Side chains at the interface of a nanobody and a FeoA-like protein

The starting design was a 116-residue nanobody that sat against the strands, loops and a nearby helix of its target, a ferrous iron transporter FeoA-like domain-containing protein from Bacillota. All structures and binding effects here were computed, and none was tested experimentally.

Target sequence: MGIPMNKLGRGRSATVLGLTAQGAFRNRLLDLGLVPGTSVERVMTSPAGDPVCYRIRGAMIALRSSDAACVRVQD

Starting nanobody: QLQLVESGGGLVQAGGSMRLSCAASGSISSNVMGWHRQAPGKQRELVAAISSGRAMYDDSVKGRFTISRDNTKNTVYLQMNSLKVEDTAVYYCARIPTVHDPKTYWGQGTQVTVSS

Predicted structure:
């Protein structure tokens, strides 16, 4: 069933399987490019673990760890 | 819309220092801001990012570069120390998309050239 995206190790890449989010929040994640089948890479994290920066198709996004947990990925 | 203007680039000898500035046309205090760079023939890469005073760095610049933000001036800085020839690139300031601010805004870039 994959792992939550916030558990993806730094510098690792994975493929989006799906989102557990619903409603407007789900749509916001989709707008960032977190669509099933898309490759994501974990690039940076603050020392506090929040936010986490991801690369999606060459573009950067930043998510709170709790928001990233709503994205399921397979590495 | 949000406009970002970089300044401070130029020619510097290896081992030297340079400070880049990114002036924003509006408040950036709640945004995640980043400095990216693009060397000739390479893809643009995130070098440093800042969110609510929390700084993040690519391993290649950690300990040498410092990102900071002055919210009263709507300005983001990149202090670059111990510069190396491989730091040569166009440096771009950007607002990094989040769930609340999903659109990326880019500056036009400022050239940094490190000579040996």
């Amino acid at each position: 069933m994959g792992i939550p995206m916030n558990k993806l190790g730094r510098g690792r890449s994975a493929t989006v399987l799906g989102l557990t989010a619903q409603g407007a929040f789900r749509n916001r994640l989709l707008d960032l490019g977190l669509v099933p089948g898309t490759s994501v890479e974990r690039v940076m994290t603050s020392p506090a673990g929040d936010p986490v920066c991801y690369r999606i198709r060459g573009a950067m996004i930043a998510l709170r760890s709790s928001d990233a947990a709503c994205v399921r990925v397979q590495d | 819309q949000l406009q970002l203007v970089e300044s401070g680039g130029g020619l510097v000898q290896a081992g030297g220092s340079m400070r880049l500035s990114c002036a924003a046309s509006g408040s950036i205090s709640s945004n995640v801001m980043g400095w990216h760079r693009q060397a000739p023939g390479k893809q643009r890469e995130l070098v440093a990012a800042i969110s609510s005073g929390r700084a993040m760095y690519d391993d290649s610049v950690k300990g040498r570069f410092t990102i900071s933000r002055d919210n009263t001036k709507n300005t983001v800085y990149l202090q670059m120390n111990s510069l190396k020839v491989e730091d040569t690139a166009v440096y771009y300031c950007a607002r990094i998309p989040t769930v609340h601010d999903p659109k990326t805004y880019w500056g036009q870039g400022t050239q940094v050239t490190v000579s040996s």

Residues were numbered sequentially along each chain, without an antibody scheme. In the binder's CDR2 loop, Met56 lay across target Met44, Thr45, Ser46, Pro51 and Cys53. In CDR3, Ile96, Pro97 and Thr98 followed the target strand from Met60 to Ala62, while Val99 reached target Phe25. From the framework, Leu46 met target Met44, Cys53 and Met60, and Asp59 formed a salt bridge with target Arg10. Each step altered the current lead, meaning the best binder so far.

Step 1 made the substitution T98S at a threonine that rested on target Ala62. The variant ranked far worse. Serine only grazed target Leu32 and Ala62, and CDR2 lost contacts with target Asp50 and Pro51. Threonine's methyl group probably helped seat the binder.

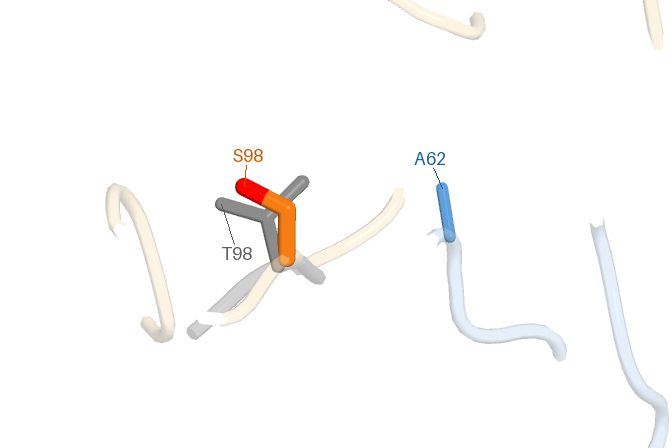
T98S beside target Ala62, with the old side chain gray, the new one orange and the target blue. These views use one predicted model apiece and draw its polar contacts as dashes; the text counts only contacts that most of the models share.

Step 2 combined S51F and M56H. Binder Ser51 had touched target Pro51, part of the patch under Met56. Predicted binding was far weaker. No reliable pose emerged, so neither substitution could be singled out.

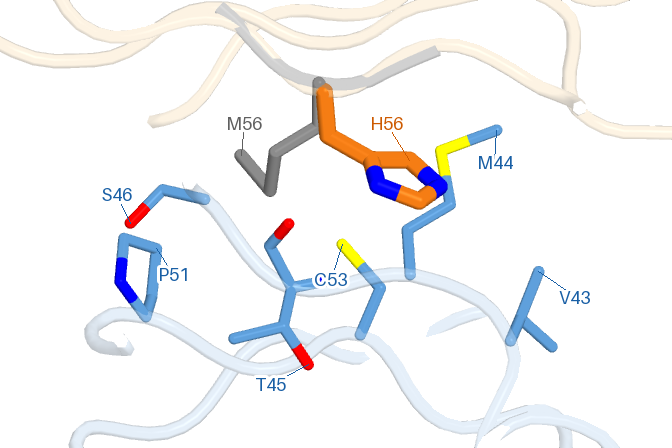
M56H laid onto the earlier pose, with target Val43 to Ser46, Pro51 and Cys53.

Step 3 paired R54S with A55P. Binder Arg54 had leaned on target Ala48 and hydrogen-bonded to the Asp50 backbone, while Ala55 skimmed target Ser46 and Pro47. The ranking hardly moved, and the pair was dropped. Ser54 hydrogen-bonded to target Ser46, perhaps trading one polar contact for another, and Pro55 stayed peripheral.

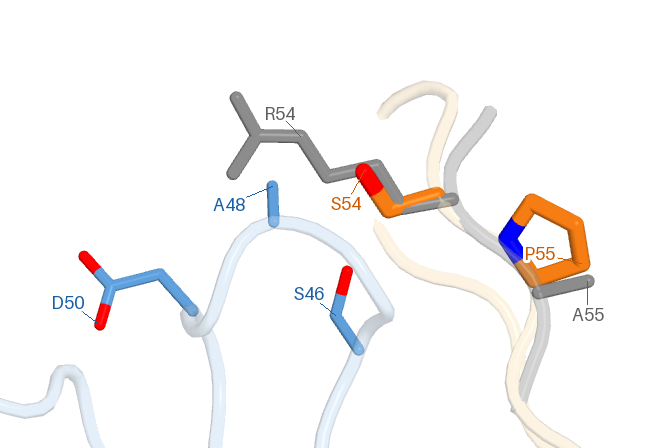
R54S and A55P with target Ser46, Ala48 and Asp50.

Step 4 tried A55P with Y57F, at a tyrosine that brushed target Met44. This variant ranked level with the current lead and was not kept. The Phe57 backbone hydrogen-bonded to target Arg10, but both side chains apparently contributed little.

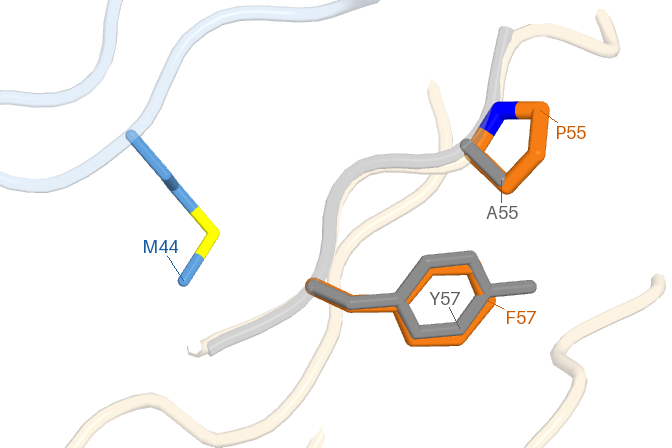
Y57F and A55P with target Met44.

Step 5 introduced H100E in CDR3, where histidine had only grazed target Arg28. The design ranked better and became the current lead. Glu100 formed a salt bridge with target Arg64, an attraction that probably outweighed repulsion from the nearby target Asp67.

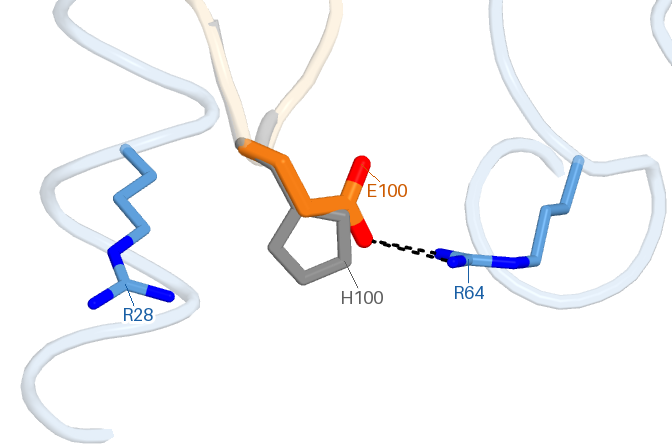
H100E with target Arg28 and Arg64.

Step 6 joined R54Y and P97M. Binder Arg54 had bonded to the target Asp50 backbone, and Pro97 had rested on target Ile61 with a main-chain hydrogen bond to Ala62. Predicted binding was about the same, so the current lead stood. Tyr54 lay against target Ser46 and Ala48, and Met97 added target Leu32 and a backbone bond to Met60. Binder Ile96 and Thr98, however, came off target Ala62, possibly cancelling those gains.

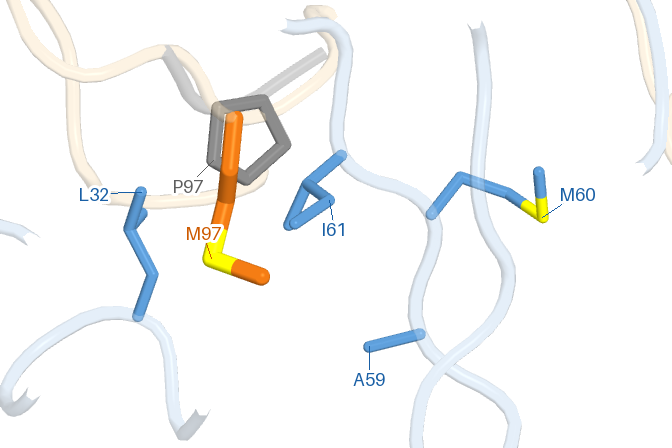
P97M with target Leu32, Ala59, Met60 and Ile61.

Step 7 made M56F and P102S. The methionine had covered target Met44, Ser46, Pro51 and Cys53, while the proline skimmed target Leu32. The pair ranked far worse. Ser102 met Leu32, but the pose shifted, Phe56 landed on target Val43, Arg55 and Met60, and binder Leu46 and Ser51 lost contacts. A rigid ring may not have fitted where flexible methionine had.

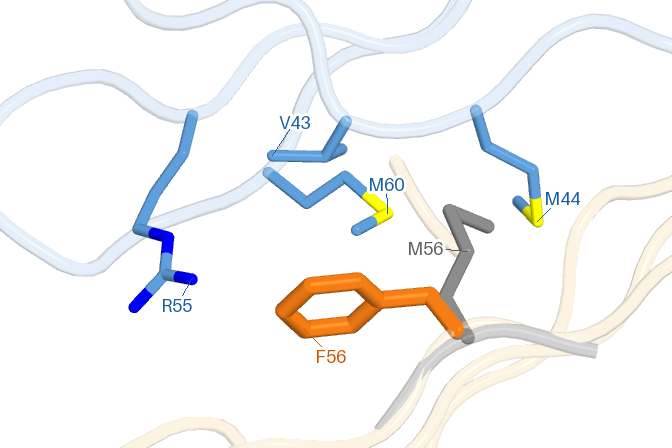
M56F, with the old binder laid onto the new pose, near target Val43, Met44, Arg55 and Met60.

Step 8 applied R54D and E100Y to the residues that engaged the target Asp50 backbone and Arg64, respectively. The variant was predicted to bind more weakly. Both new side chains made only glancing contact. Losing the salt bridge was a plausible cause, though losing the hydrogen bond or placing an acid near Asp50 could also have mattered.

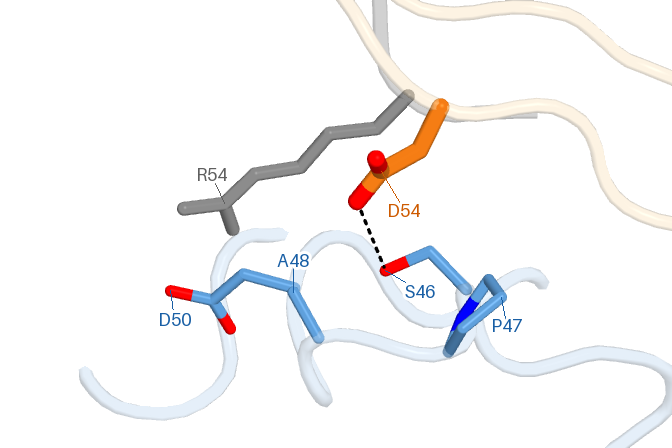
R54D with target Ser46, Pro47, Ala48 and Asp50.

Step 9 tested T98W at the threonine lying on target Ala62. It ranked worse. Tryptophan still reached Ala62, but the binder moved, taking its Leu46 off target Met44 and Cys53 and breaking the bond to target Asp50. The large ring seemed to fit only at the expense of contacts elsewhere.

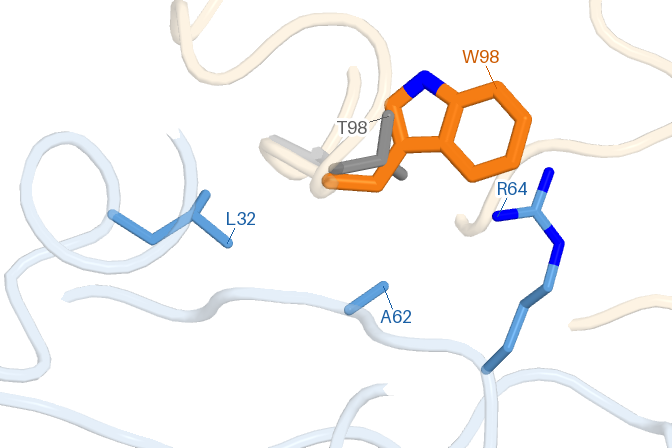
T98W with target Leu32, Ala62 and Arg64.

Step 10 made A55T, where alanine had lightly touched target Pro47. Predicted binding tightened, and Thr55 joined Glu100 in the current lead. Threonine merely brushed target Ser46 and Pro47, so the contacts did not explain the gain.

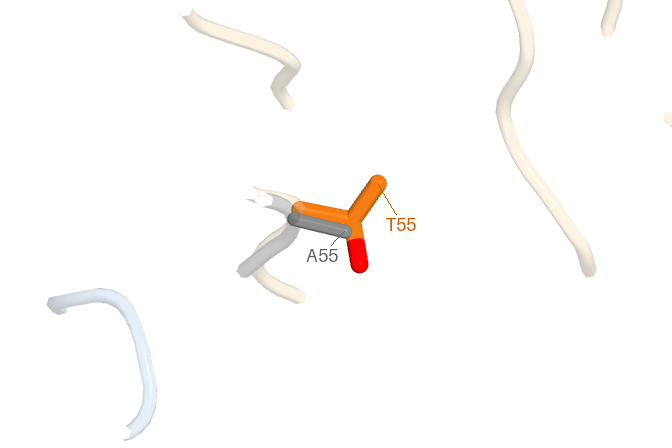
A55T, with no target residue near enough to draw.

Step 11 took M56H alone, replacing the methionine spread over target Met44, Thr45, Ser46 and Pro51. The design ranked far worse. In a shifted pose, histidine touched target Val43 and Met44 and hydrogen-bonded to the Val43 backbone, while binder Leu46 and Ser51 lost contacts. This isolated the importance of Met56 and suggested that new hydrogen bonds could not replace its pliable, nonpolar fit.

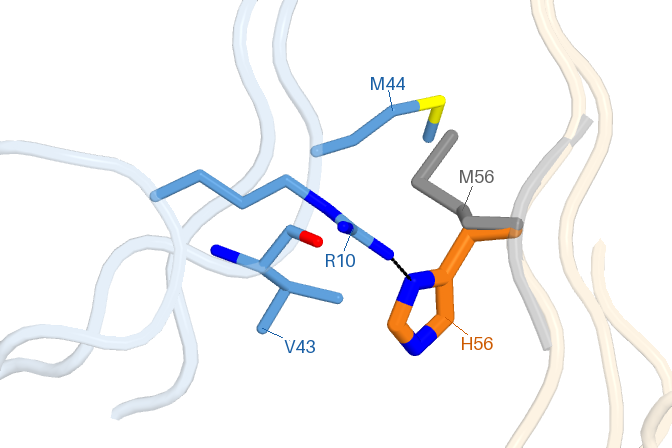
M56H, with the old binder laid onto the new pose, near target Arg10, Val43 and Met44.

Step 12 combined Y57V and P97F. The tyrosine had grazed target Met44, and the proline had met target Ile61 and the Ala62 backbone. The pair was predicted to bind far more weakly. Its placement on the target was too uncertain for contacts to be interpreted.

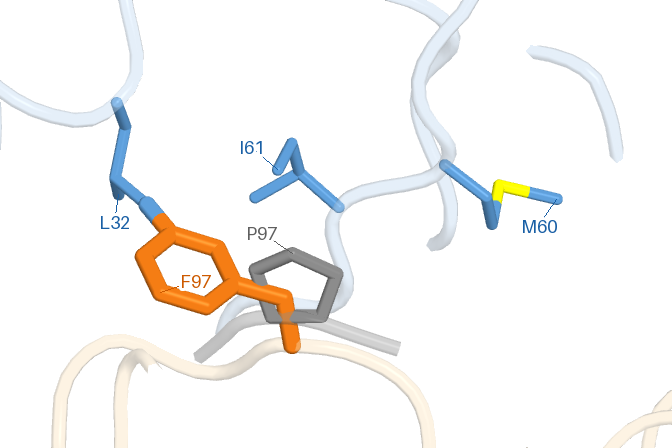
P97F with target Leu32, Met60 and Ile61.

Step 13 made D101Q and T104S at CDR3 positions with no lasting target contact. The result ranked better, and both substitutions entered the current lead. Neither new residue engaged the target steadily, so contacts offered no explanation. Removing a negative charge or altering the loop's shape might have helped, but neither substitution was tested alone.

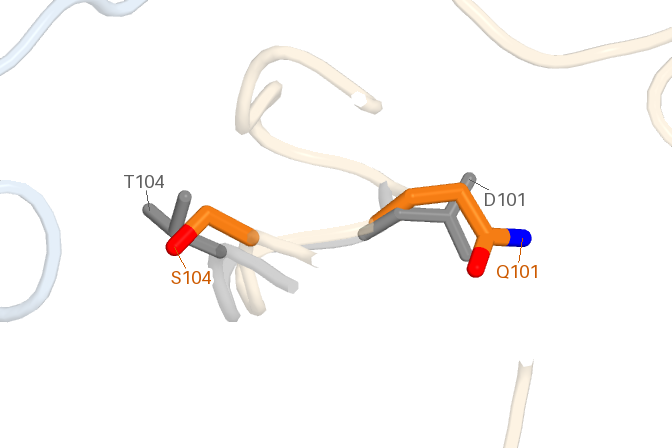
D101Q and T104S, with no target residue near enough to draw.

Step 14 introduced P102L at the proline skimming target Leu32. The ranking was essentially unchanged, and proline stayed. Leucine settled against target Arg28, Asp31 and Leu32, and binder Val99 gained target Leu29. Extra contact with this helical region evidently did not guarantee a better prediction.

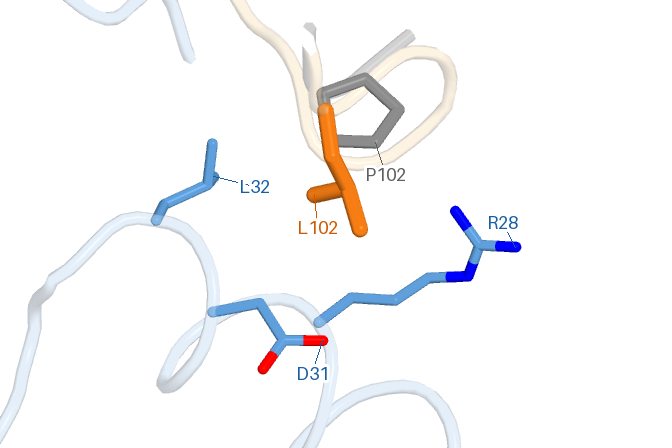
P102L with target Arg28, Asp31 and Leu32.

Step 15 paired T55H with T98Y. The first threonine had brushed target Ser46 and Pro47, and the second had rested on target Ala62. Predicted binding became far weaker. His55 remained peripheral, while Tyr98 spread over target Ala62, Leu63 and Arg64. These contacts did not account for the loss, although the earlier results at position 98 made tyrosine a suspect.

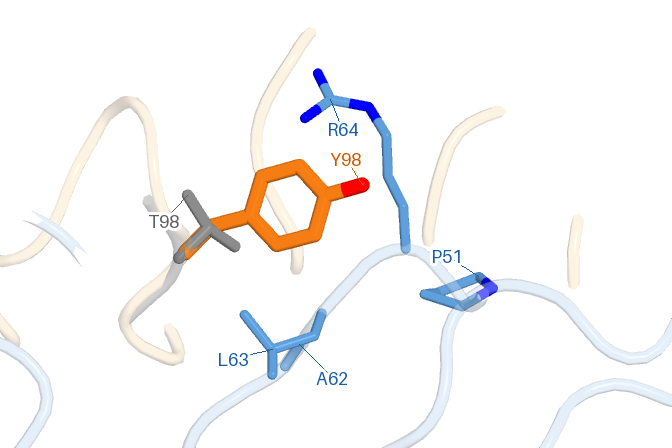
T98Y with target Pro51, Ala62, Leu63 and Arg64.

Step 16 tried P97F alone, at the proline whose backbone bonded to target Ala62. It ranked far worse. Phenylalanine kept that bond, added one to target Met60, and touched target Leu32 and Ile61. Methionine had made the same contacts in step 6 without a net penalty, so the cost may have come from accommodating a stiff aromatic ring.

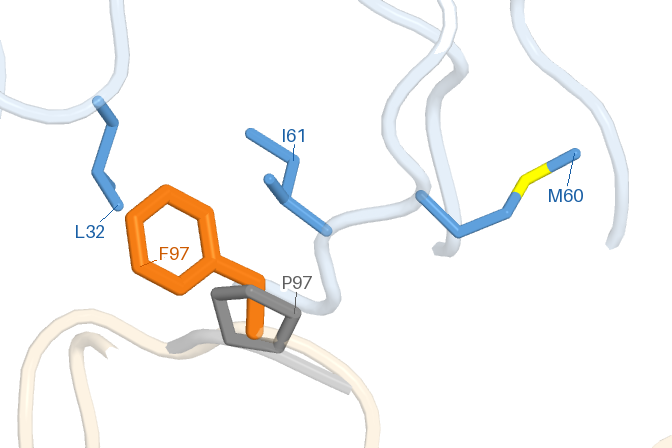
P97F beside target Leu32, Met60 and Ile61.

Step 17 made S52G at a CDR2 serine that had no consistent partner on the target. Predicted binding stayed about level, and serine was retained. Glycine found no partner either, suggesting that this side chain mattered little.

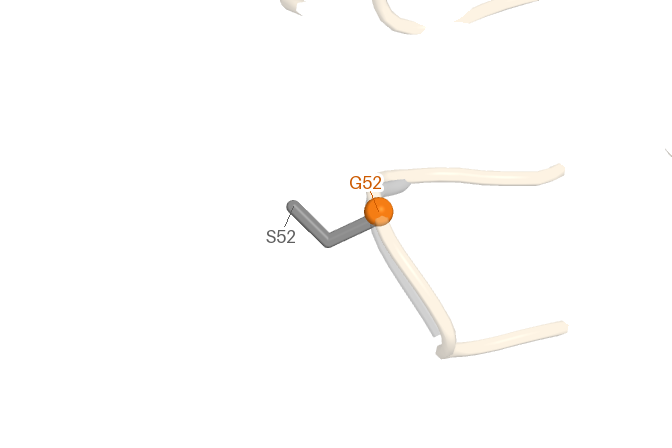
S52G, with no target residue near enough to draw.

Step 18 combined T55R and M56T. The threonine had skimmed target Ser46 and Pro47, and the methionine had covered target Met44, Thr45 and Pro51. The variant ranked far worse. Arg55 grazed target Ser46, Thr56 rested on that residue alone, and binder Arg54 lost its hydrogen bond to target Asp50. Threonine was probably too short to span the patch, though Arg55 may have shared the blame.

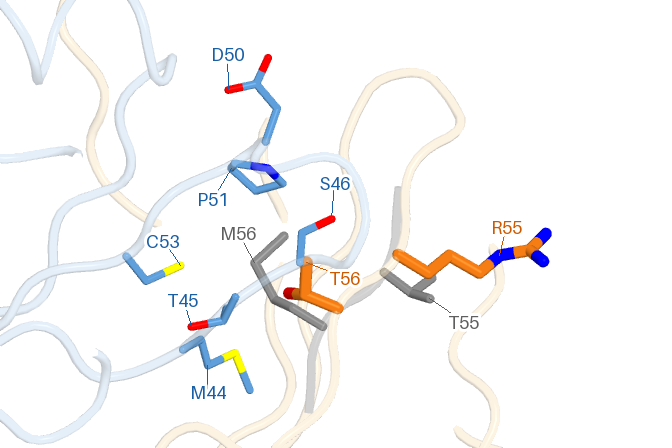
M56T and T55R with target Met44 to Ser46, Asp50, Pro51 and Cys53.

The best design overall came from step 13. It carried A55T, H100E, D101Q and T104S, ranked far better than the start, and had a confidently predicted interface.

Final nanobody: QLQLVESGGGLVQAGGSMRLSCAASGSISSNVMGWHRQAPGKQRELVAAISSGRTMYDDSVKGRFTISRDNTKNTVYLQMNSLKVEDTAVYYCARIPTVEQPKSYWGQGTQVTVSS

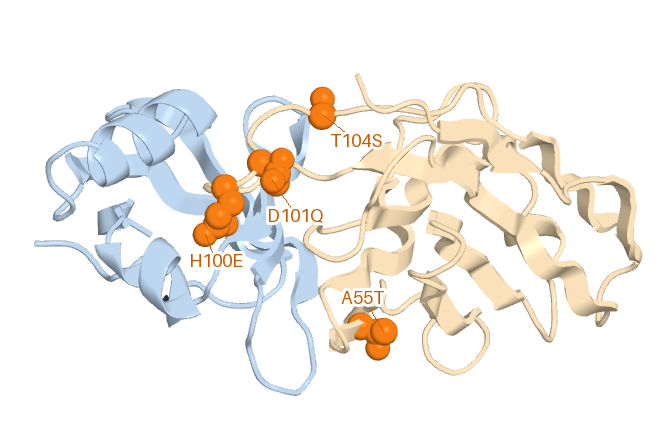
The final complex, with the target pale blue, the binder pale orange and the side chains changed from the start as orange spheres.

The predictions favored a binder that preserved two contact regions. In one, flexible, nonpolar Met56 covered target Met44, Thr45 and Pro51, supported by binder Leu46, Ser51 and a hydrogen bond from Arg54. In the other, hydrophobic Ile96, the Pro97 backbone and compact, branched Thr98 followed the target strand around Ala62, with binder Val32 alongside and Val99 on target Phe25 and Arg28.

Predicted gains came from the edges: an acidic residue at binder position 100 facing target Arg64 and, for less clear reasons, Thr55 and the Gln101 and Ser104 pair. The predictions disfavored variants with rings or a short side chain at 56, phenylalanine at 97, or serine or large aromatics at 98, even when those made new contacts.